# A nanobody against a regulator of ribonuclease activity B domain

One phenylalanine stood out in this binding site, the only aromatic residue on a surface of acids, a few bases and small nonpolar side chains. It belonged to the target, a regulator of ribonuclease activity B domain-containing protein from Gammaproteobacteria.

The target sequence: MDFPKTDDGEILREMHQAGINLSATHNIDFFINFGKKKDAEKMQAEVESNGTEGRFALDENETHDGWVLCCTIAMIPRHDDIIEVERAFDKVAATHQGESDGWGMLQPEG

The starting nanobody: QVQLQQSGGGLVQAGGSLRLSCAASGRTGSIRSVGWFRQAPGKEREFVGGIYLRINVITYADSVRGRFTISRDDAKATVYLQMNSLKPEDTAVYYCATNPGRYRDIDSLDYDIWGQGTQVTVSS

Folding the sequences together gives this model.
């Protein structure tokens, strides 16, 4: 299967090469960074009040001062769907001084 | 194979409200997003707001944020634009648009399918 030559497409190719079934539903995490907790809380409130799909969690950034809003969506990770979610969250985040910061599959760490 | 039929426009005094409808027909399951645009006489078509249907994310242009609300009725394959606190500068022909099966930036004018347009006139 061919993958688009984009950063998101590269991630999908690596997942495929690692044996992940890209035709199945997976829990996909989308990350949004904020400098201030209140801005992240405003975005979370807005998207939850609109009924945005997914489960939101807000955590302090482990490596820098700041905050990460994570949206976990159960989805088949198609390239166009990933881009759509990233762009949608980036547009909302921009109104709250936040910035979309990629996506991935959450894996337990030892 | 997707068509958009608009309704709900009209004449209203400043401060009033109108609700526009954008009803989809055909292969409506292929619709990923709906954008609302408007065009005042002598001006370029501009983004008003839009909805990403799969994840139910809604975004608005700054000029209408807080006054306009986008909603949906999936059973009727219809997206609504509720316009409150209308101002004379909201006077325009309003359009809904979509790209079936294909992602485009929601605020881009690069849409394949457009509704026919509906006039909204806000008097002082």
């Amino acid at each position: 299967m061919d993958f688009p030559k984009t950063d998101d497409g590269e991630i999908l190719r690596e997942m495929h090469q690692a044996g992940i079934n890209l035709s199945a539903t997976h829990n996909i995490d989308f990350f949004i960074n904020f400098g201030k907790k209140k801005d992240a809380e405003k975005m979370q409130a807005e998207v939850e009040s609109n009924g945005t799909e997914g489960r939101f969690a807000l955590d302090e950034n482990e490596t820098h001062d700041g905050w990460v809003l994570c949206c976990t969506i159960a989805m088949i990770p198609r390239h166009d769907d990933i881009i759509e979610v990233e762009r949608a969250f980036d547009k909302v985040a921009a109104t709250h001084q936040g910035e979309s910061d990629g996506w991935g599959m959450l894996q337990p760490e030892g | 194979q997707v068509q958009l039929q608009q309704s709900g426009g009209g004449l209203v005094q400043a401060g009033g409200s109108l609700r526009l409808s954008c009803a989809a027909s055909g292969r409506t399951g292929s619709i990923r997003s709906v954008g609302w645009f408007r065009q005042a006489p002598g001006k370029e078509r501009e983004f008003v707001g839009g909805i990403y249907l799969r994840i139910n994310v809604i975004t608005y242009a700054d000029s209408v944020r807080g006054r306009f609300t986008i909603s949906r009725d999936d059973a009727k394959a219809t997206v609504y634009l509720q316009m409150n606190s209308l101002k004379p500068e909201d006077t325009a022909v309003y359009y809904c648009a979509t790209n079936p099966g294909r992602y485009r930036d929601i605020d881009s004018l690069d849409y394949d399918i457009w509704g026919q347009g509906t006039q909204v006139t806000v008097s002082s």

All structures, and every rise or fall in binding, were computed predictions that no measurement confirmed. Numbering ran sequentially along each chain, without an antibody scheme.

That phenylalanine, Phe89, lay in a target helix with Asp81, Glu84, Val85, Arg87, Ala88 and Lys91. At the start, the nanobody's CDR2 reached between this helix and the target loop from Gly51 to Glu53, with its Ile55 against Val85 and its Val57 against Phe89. From CDR1, Arg32 formed salt bridges with the target's Asp81 and Glu84, while Asp107 of CDR3 paired with the target's Lys91.

Each round made two changes to the nanobody and was compared with the parent sequence, the best design up to then.

## CDR2 along the target's loop

Round 1 changed isoleucine 55 to proline and aspartate 107 to proline, and predicted affinity was lower. Ile55 had shared a backbone hydrogen bond with the target's Glu53, and proline has no amide hydrogen to offer such a pairing. The nanobody adopted another pose, with Pro55 against the target's Phe31 and Val68, and the salt bridge from position 107 was gone.

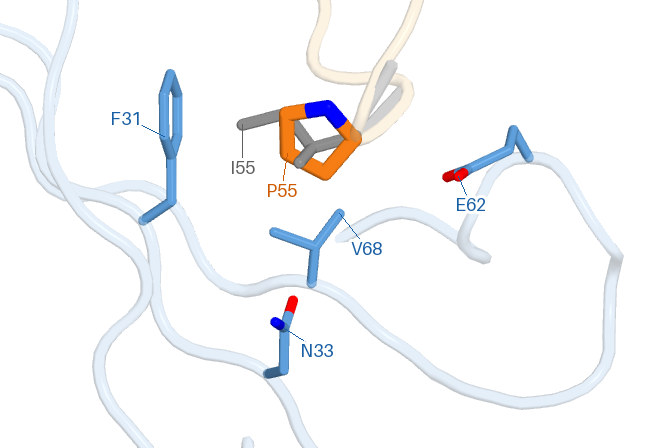
Isoleucine 55 to proline near target Phe31 and Val68, with the old binder laid onto the new pose, the old side chain gray, the new one orange and target residues blue. These views use one predicted model apiece and draw its polar contacts as dashes; the discussion ignores those that don't recur across predictions.

In round 2, arginine 54 to histidine and aspartate 105 to glycine gave a design far inferior by the score. Arg54 had formed a salt bridge with the target's Glu53, whereas Asp105 had only grazed the target's Arg87. No reliable pose emerged, so the cause remained open.

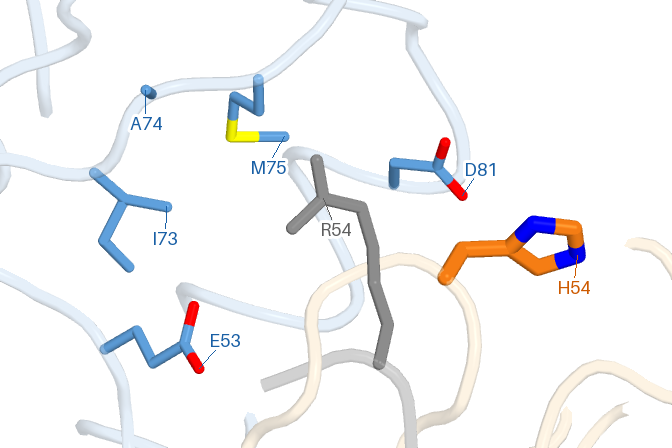
Arginine 54 to histidine, with target Glu53, Met75 and Asp81.

Round 3 changed isoleucine 58 to glycine and isoleucine 106 to methionine, and predicted affinity was much lower. Both isoleucines had been marginal at the interface, Ile58 near the target's Asn50 and Ile106 near its Lys91. The complex could not be modelled with confidence. Glycine may have loosened CDR2, but such faint contacts explained little.

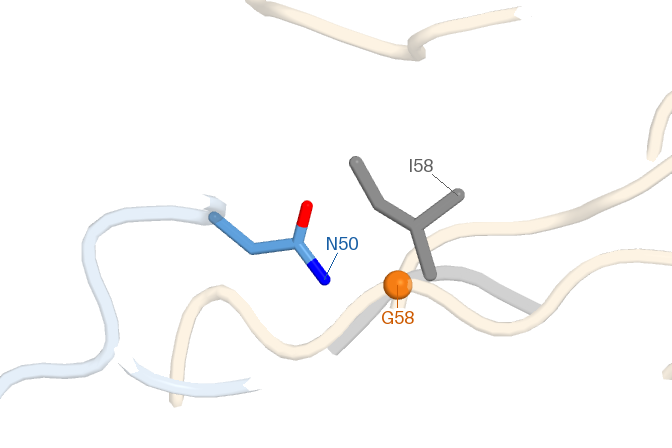
Isoleucine 58 to glycine, with target Asn50.

With asparagine 56 to glutamine and arginine 104 to leucine, round 4 produced higher predicted affinity. Asn56 had hydrogen-bonded to the target backbone at Asn50 and Gly51. The longer Gln56 kept the bond to Asn50, lay against Gly51 and Thr52, and preserved its own backbone bond to Thr52. Position 104 made no lasting contact in either form, but framework Arg65 gained a salt bridge with the target's Glu46. The two contributions could not be separated, and both changes entered the parent sequence.

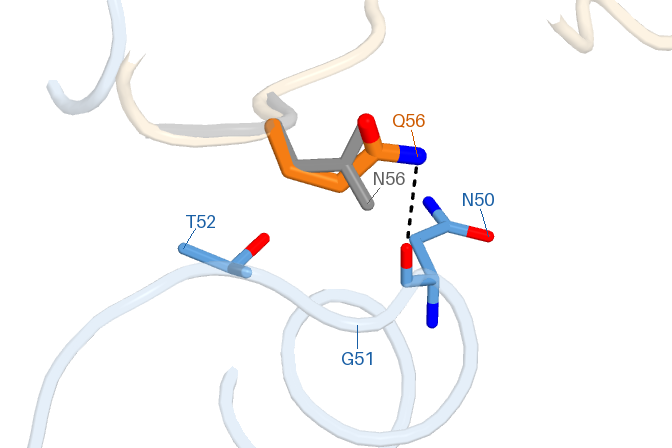
Asparagine 56 to glutamine, with target Asn50, Gly51 and Thr52.

## The helix face and its neighboring loop

Round 5 changed arginine 54 to leucine and tyrosine 103 to glutamate, and the result was superior by the score. In the parent, Arg54 had shifted its salt bridge to the target's Asp81, and Leu54 touched that residue without the charge. Tyr103 had rested on the target's Glu84. Glu103 brought a like charge close to it, but also leaned on the target's Arg87 and bonded to it through its own backbone.

Elsewhere, Ile55 reached the target's Ile73 and Ile106 met its Lys91, although several contacts lapsed, including a salt bridge from Asp105 to the target's Arg87. Better nonpolar packing may have outweighed the electrostatic costs. Both changes were carried forward.

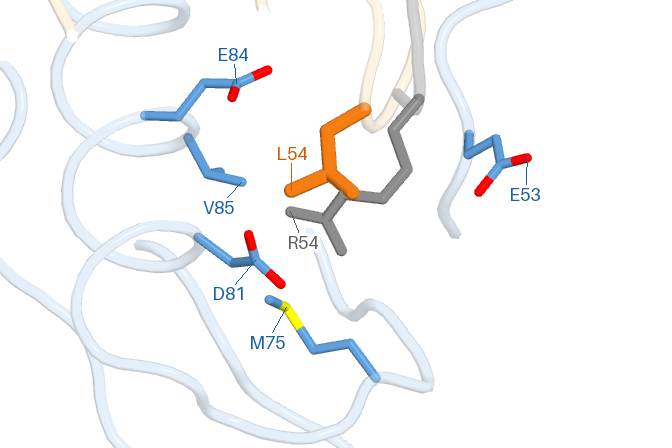
Arginine 54 to leucine, with target Asp81, Glu84 and Val85.

Round 6 tried tyrosine 52 to asparagine and aspartate 107 to glycine, and predicted affinity was far lower. The pair removed an aromatic ring from the target's Ala88 and a charged partner from its Lys91. Either loss could have mattered, and no dependable pose was found.

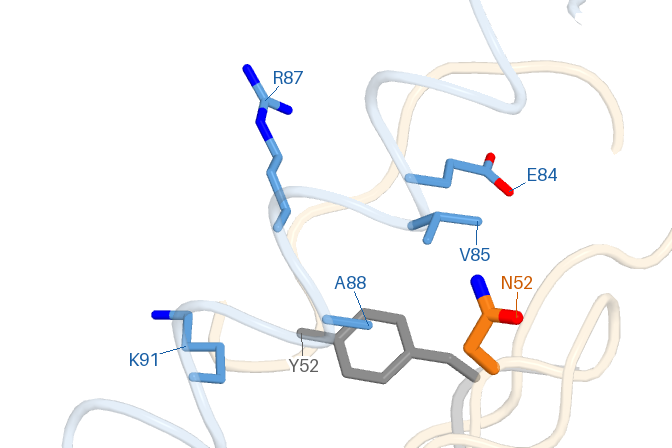
Tyrosine 52 to asparagine, with target Glu84, Ala88 and Lys91.

Leucine 53 to asparagine and glutamine 56 to asparagine made round 7 inferior by the score. Position 53 only brushed the target's Glu84, before and after. The restored Asn56 recovered its hydrogen bond to the target's Gly51, so an extra bond did not guarantee a better design. Leu53 may have helped shape CDR2, although the contacts did not show this.

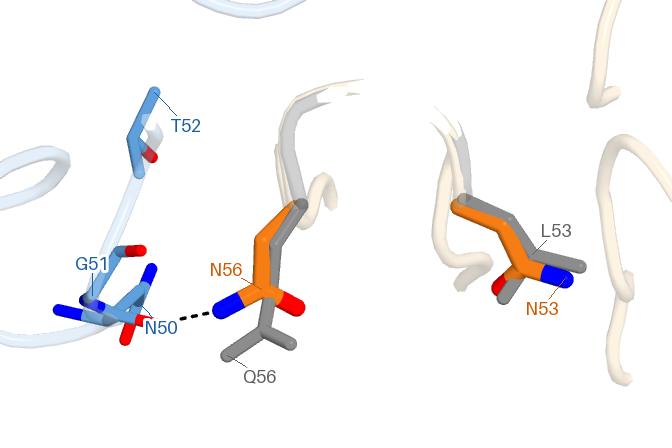
Glutamine 56 to asparagine and leucine 53 to asparagine, with target Asn50, Gly51 and Thr52.

Round 8 changed threonine 59 to glycine and aspartate 107 to asparagine, and predicted affinity came out much lower. Both residues had engaged the target's Lys91. Gly59 lost contact, neutral Asn107 touched the lysine without a salt bridge, and Ile106 slipped off it too. Stripping partners from one lysine was the likely cost.

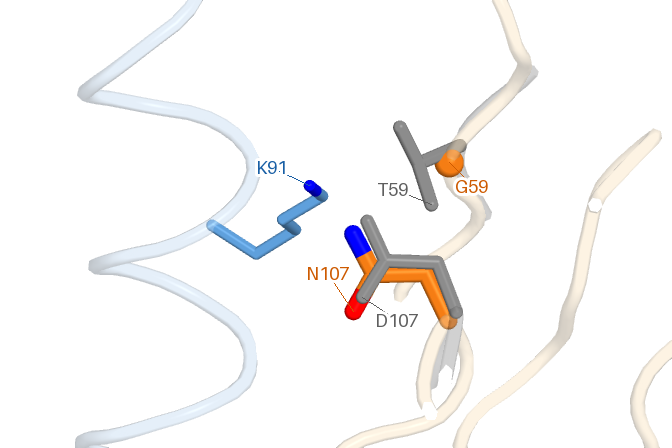
Aspartate 107 to asparagine and threonine 59 to glycine, with target Lys91.

## The nonpolar patch and nearby acids

In round 9, tyrosine 52 to valine and isoleucine 55 to tyrosine proved far inferior by the score. Val52 still reached the target's Ala88 and added Glu84. Ile55 had been nestled among the target's Ile73, Val85 and Phe89. Tyr55 kept the backbone bond to the target's Glu53 but traded Phe89 for Met75, suggesting that a flat ring fitted this patch less well than a compact branched chain.

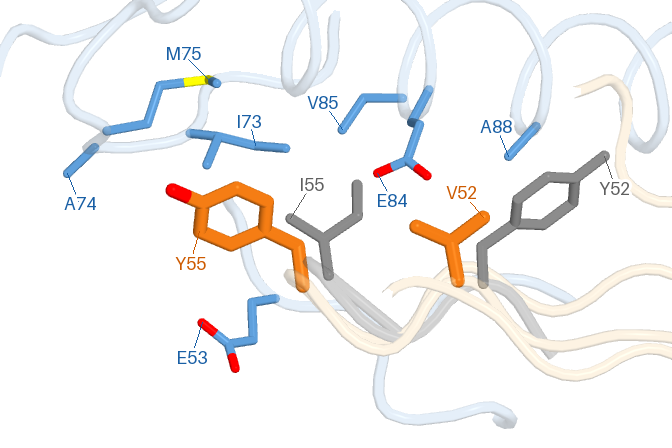
Isoleucine 55 to tyrosine and tyrosine 52 to valine, with target Ile73, Met75, Val85 and Ala88.

Round 10 paired leucine 54 to tyrosine with isoleucine 55 to arginine, and predicted affinity was again far lower. Leu54 had rested on the target's Asp81, and Ile55 in the nonpolar patch. Burying arginine's charge there would probably have been costly, but the pose was too uncertain to show it.

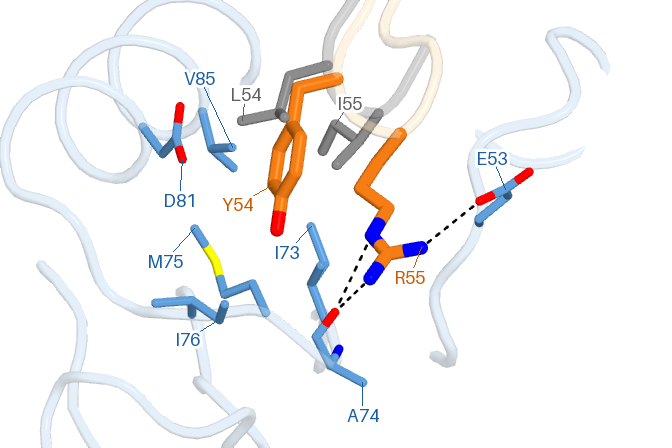
Isoleucine 55 to arginine and leucine 54 to tyrosine, with target Glu53, Ile73, Asp81 and Val85.

Round 11 changed arginine 32 to asparagine and leucine 54 to tyrosine, with lower predicted affinity. Asn32 gave up the salt bridges to the target's Asp81 and Glu84. Tyr54 lay against the target's Asp81 and Val85, and Asp105 regained its bridge to the target's Arg87. Leaving the two acids without arginine's charge may have hurt. Since Tyr54 allowed a pose here, Arg55 looked the more disruptive change in round 10.

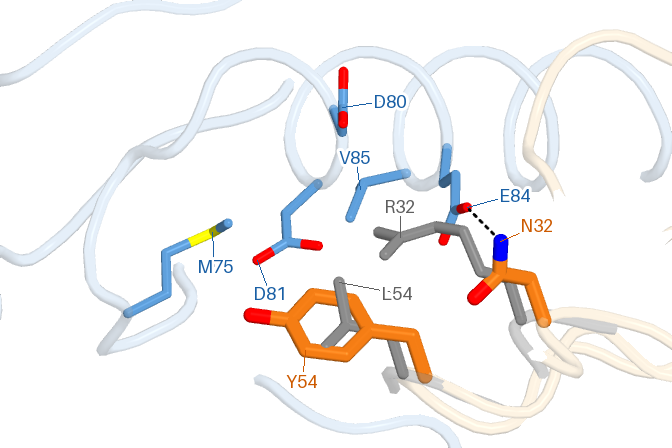
Leucine 54 to tyrosine and arginine 32 to asparagine, with target Asp81, Glu84 and Val85.

The design from round 12, isoleucine 55 to leucine and threonine 59 to valine, was inferior by the score. Leu55 kept all of isoleucine's target partners. Val59, lacking threonine's hydroxyl, only skimmed the target's Lys91 and Val92. The looser contact with the lysine was the visible difference, though leucine's different branching might also have counted.

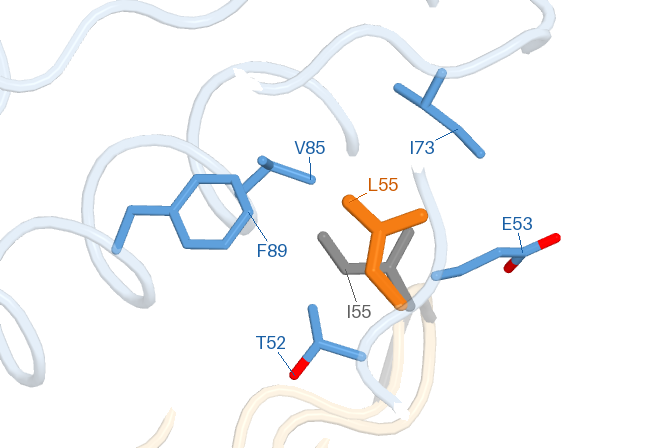
Isoleucine 55 to leucine, with target Ile73, Val85 and Phe89.

## The charged residues of the helix

Round 13 changed leucine 53 to phenylalanine and aspartate 105 to isoleucine, and predicted affinity was much lower. Phe53 lost leucine's faint contact with the target's Glu84, while position 105 stayed at the fringe of the target's Arg87. Meanwhile, both Ile106 and Asp107 let go of the target's Lys91, so the damage may have come indirectly, through a shift in CDR3.

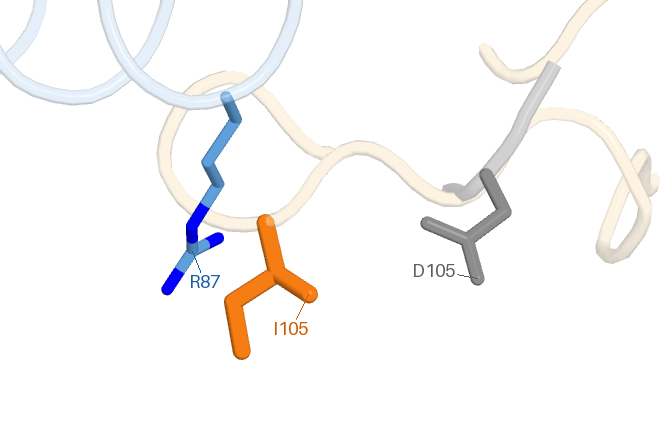
Aspartate 105 to isoleucine near target Arg87, with the old binder laid onto the new pose.

In round 14, arginine 32 to histidine and tyrosine 111 to alanine gave higher predicted affinity. His32 surrendered arginine's salt bridges and merely grazed the target's Glu84, and position 111 had no stable contact either way. However, Arg102 of CDR3 now formed a salt bridge with the target's Asp81 and a hydrogen bond to the backbone of its Asp80, while Ile106 left Lys91. One arginine seemed to have taken over from another, a handover not seen in round 11. The pair joined the parent sequence.

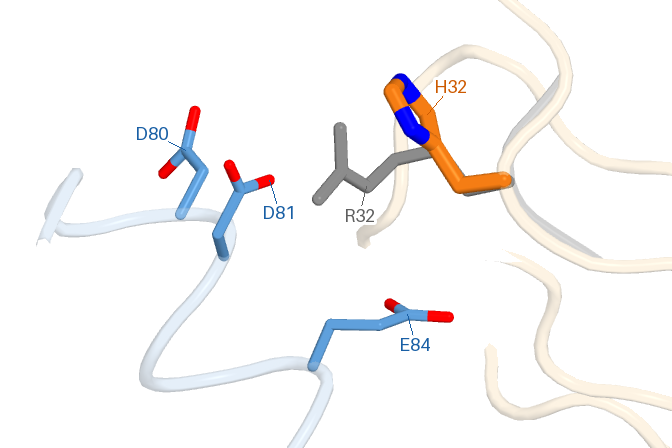
Arginine 32 to histidine, with target Asp80, Asp81 and Glu84.

## The tip of CDR2

Round 15 changed isoleucine 55 to histidine and glutamine 56 to tyrosine, and was far inferior by the score. His55 added a hydrogen bond to the target's Glu53 but lost Thr52, Val85 and Phe89. Tyr56 leaned on the target's Asn50 without glutamine's bond to its backbone. The new polar contact apparently could not repay these losses.

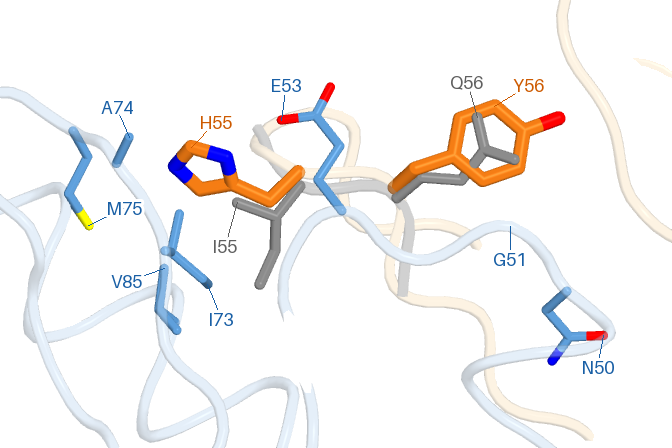
Isoleucine 55 to histidine and glutamine 56 to tyrosine, with target Asn50, Glu53, Ile73 and Val85.

Isoleucine 55 to histidine returned in round 16 with arginine 102 to asparagine, and predicted affinity was far lower. His55 shed the same packing as before. Asn102 kept the hydrogen bonds to the target's Asp80 and Arg87 but lacked arginine's salt bridges to Asp81 and Glu84. The repeated result cast suspicion on histidine, though it was never tested alone.

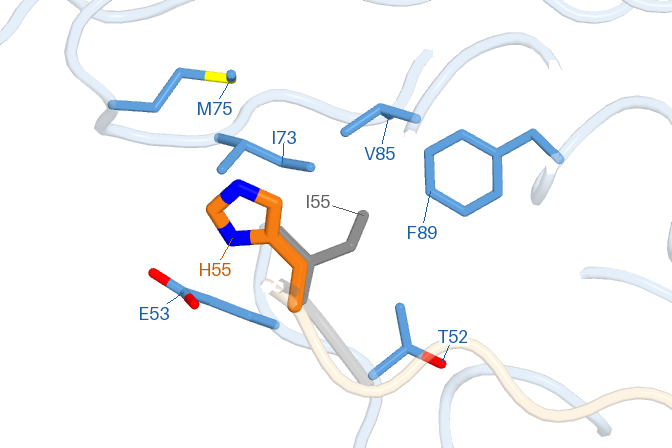
Isoleucine 55 to histidine, with target Glu53, Ile73, Val85 and Phe89.

Round 17 changed isoleucine 55 to valine and glutamine 56 to asparagine, and predicted affinity was essentially unchanged. The shorter Val55 held the target's Glu53 and Val85 but no longer reached Thr52, Ile73 or Phe89. Asn56 bonded to the target backbone at Asn50 and Gly51, while Val57 gained the target's Thr52 and Tyr52 gained its Arg87. These gains may have offset the lost packing, and the parent sequence stayed.

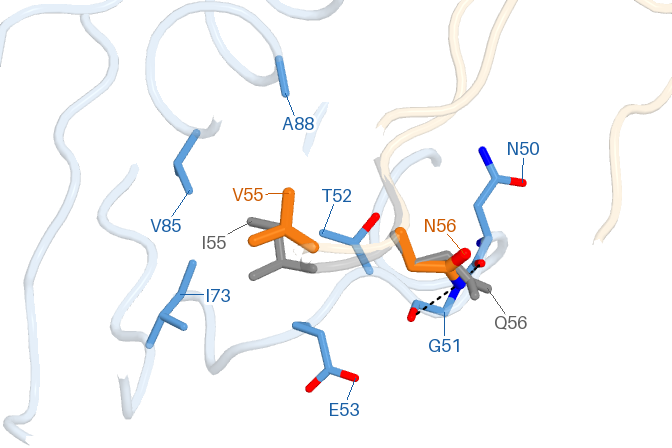
Isoleucine 55 to valine and glutamine 56 to asparagine, with target Asn50, Gly51, Ile73 and Val85.

## The whole interface

The best design came from round 14 and carried His32, Leu54, Gln56, Glu103, Leu104 and Ala111. Its predicted affinity was far higher than that of the start, and its interface was modelled with confidence.

Its sequence: QVQLQQSGGGLVQAGGSLRLSCAASGRTGSIHSVGWFRQAPGKEREFVGGIYLLIQVITYADSVRGRFTISRDDAKATVYLQMNSLKPEDTAVYYCATNPGRELDIDSLDADIWGQGTQVTVSS

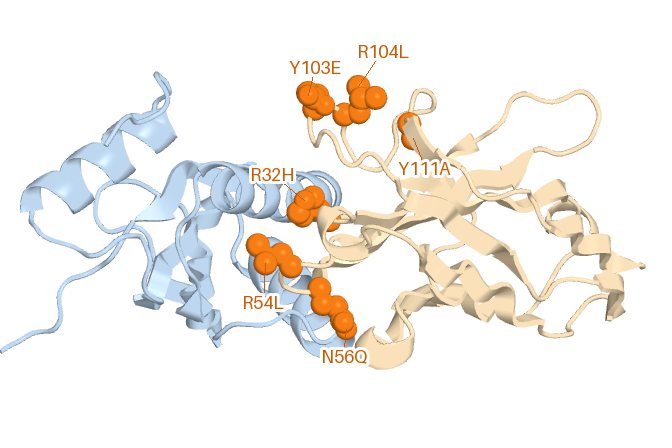
The final complex, with the target pale blue, the binder pale orange and side chains that differ from the start as orange spheres.

Although paired changes limited every attribution, the predictions favored a CDR2 built around a compact, branched, nonpolar residue at position 55. Isoleucine reached the target's Ile73, Val85 and Phe89 while pairing its backbone with Glu53, and valine was tolerated alongside Asn56. Position 56 suited an amide that could bond to the target backbone at Asn50. Around these, the nanobody's Tyr52 and Val57 covered the target's Ala88, and Leu54 rested on its Asp81.

Around that core, the predictions favored complementary charges: an arginine for the target's Asp81 and Glu84, finally supplied by position 102, and Arg65 for its Glu46. The target's Lys91 was served by aspartates at 105 and 107, with Thr59 alongside. They argued against proline, rings or a charge at position 55, glycine at 58 or 59, replacing Tyr52 or Leu53, and any change that cost Asp107 its salt bridge.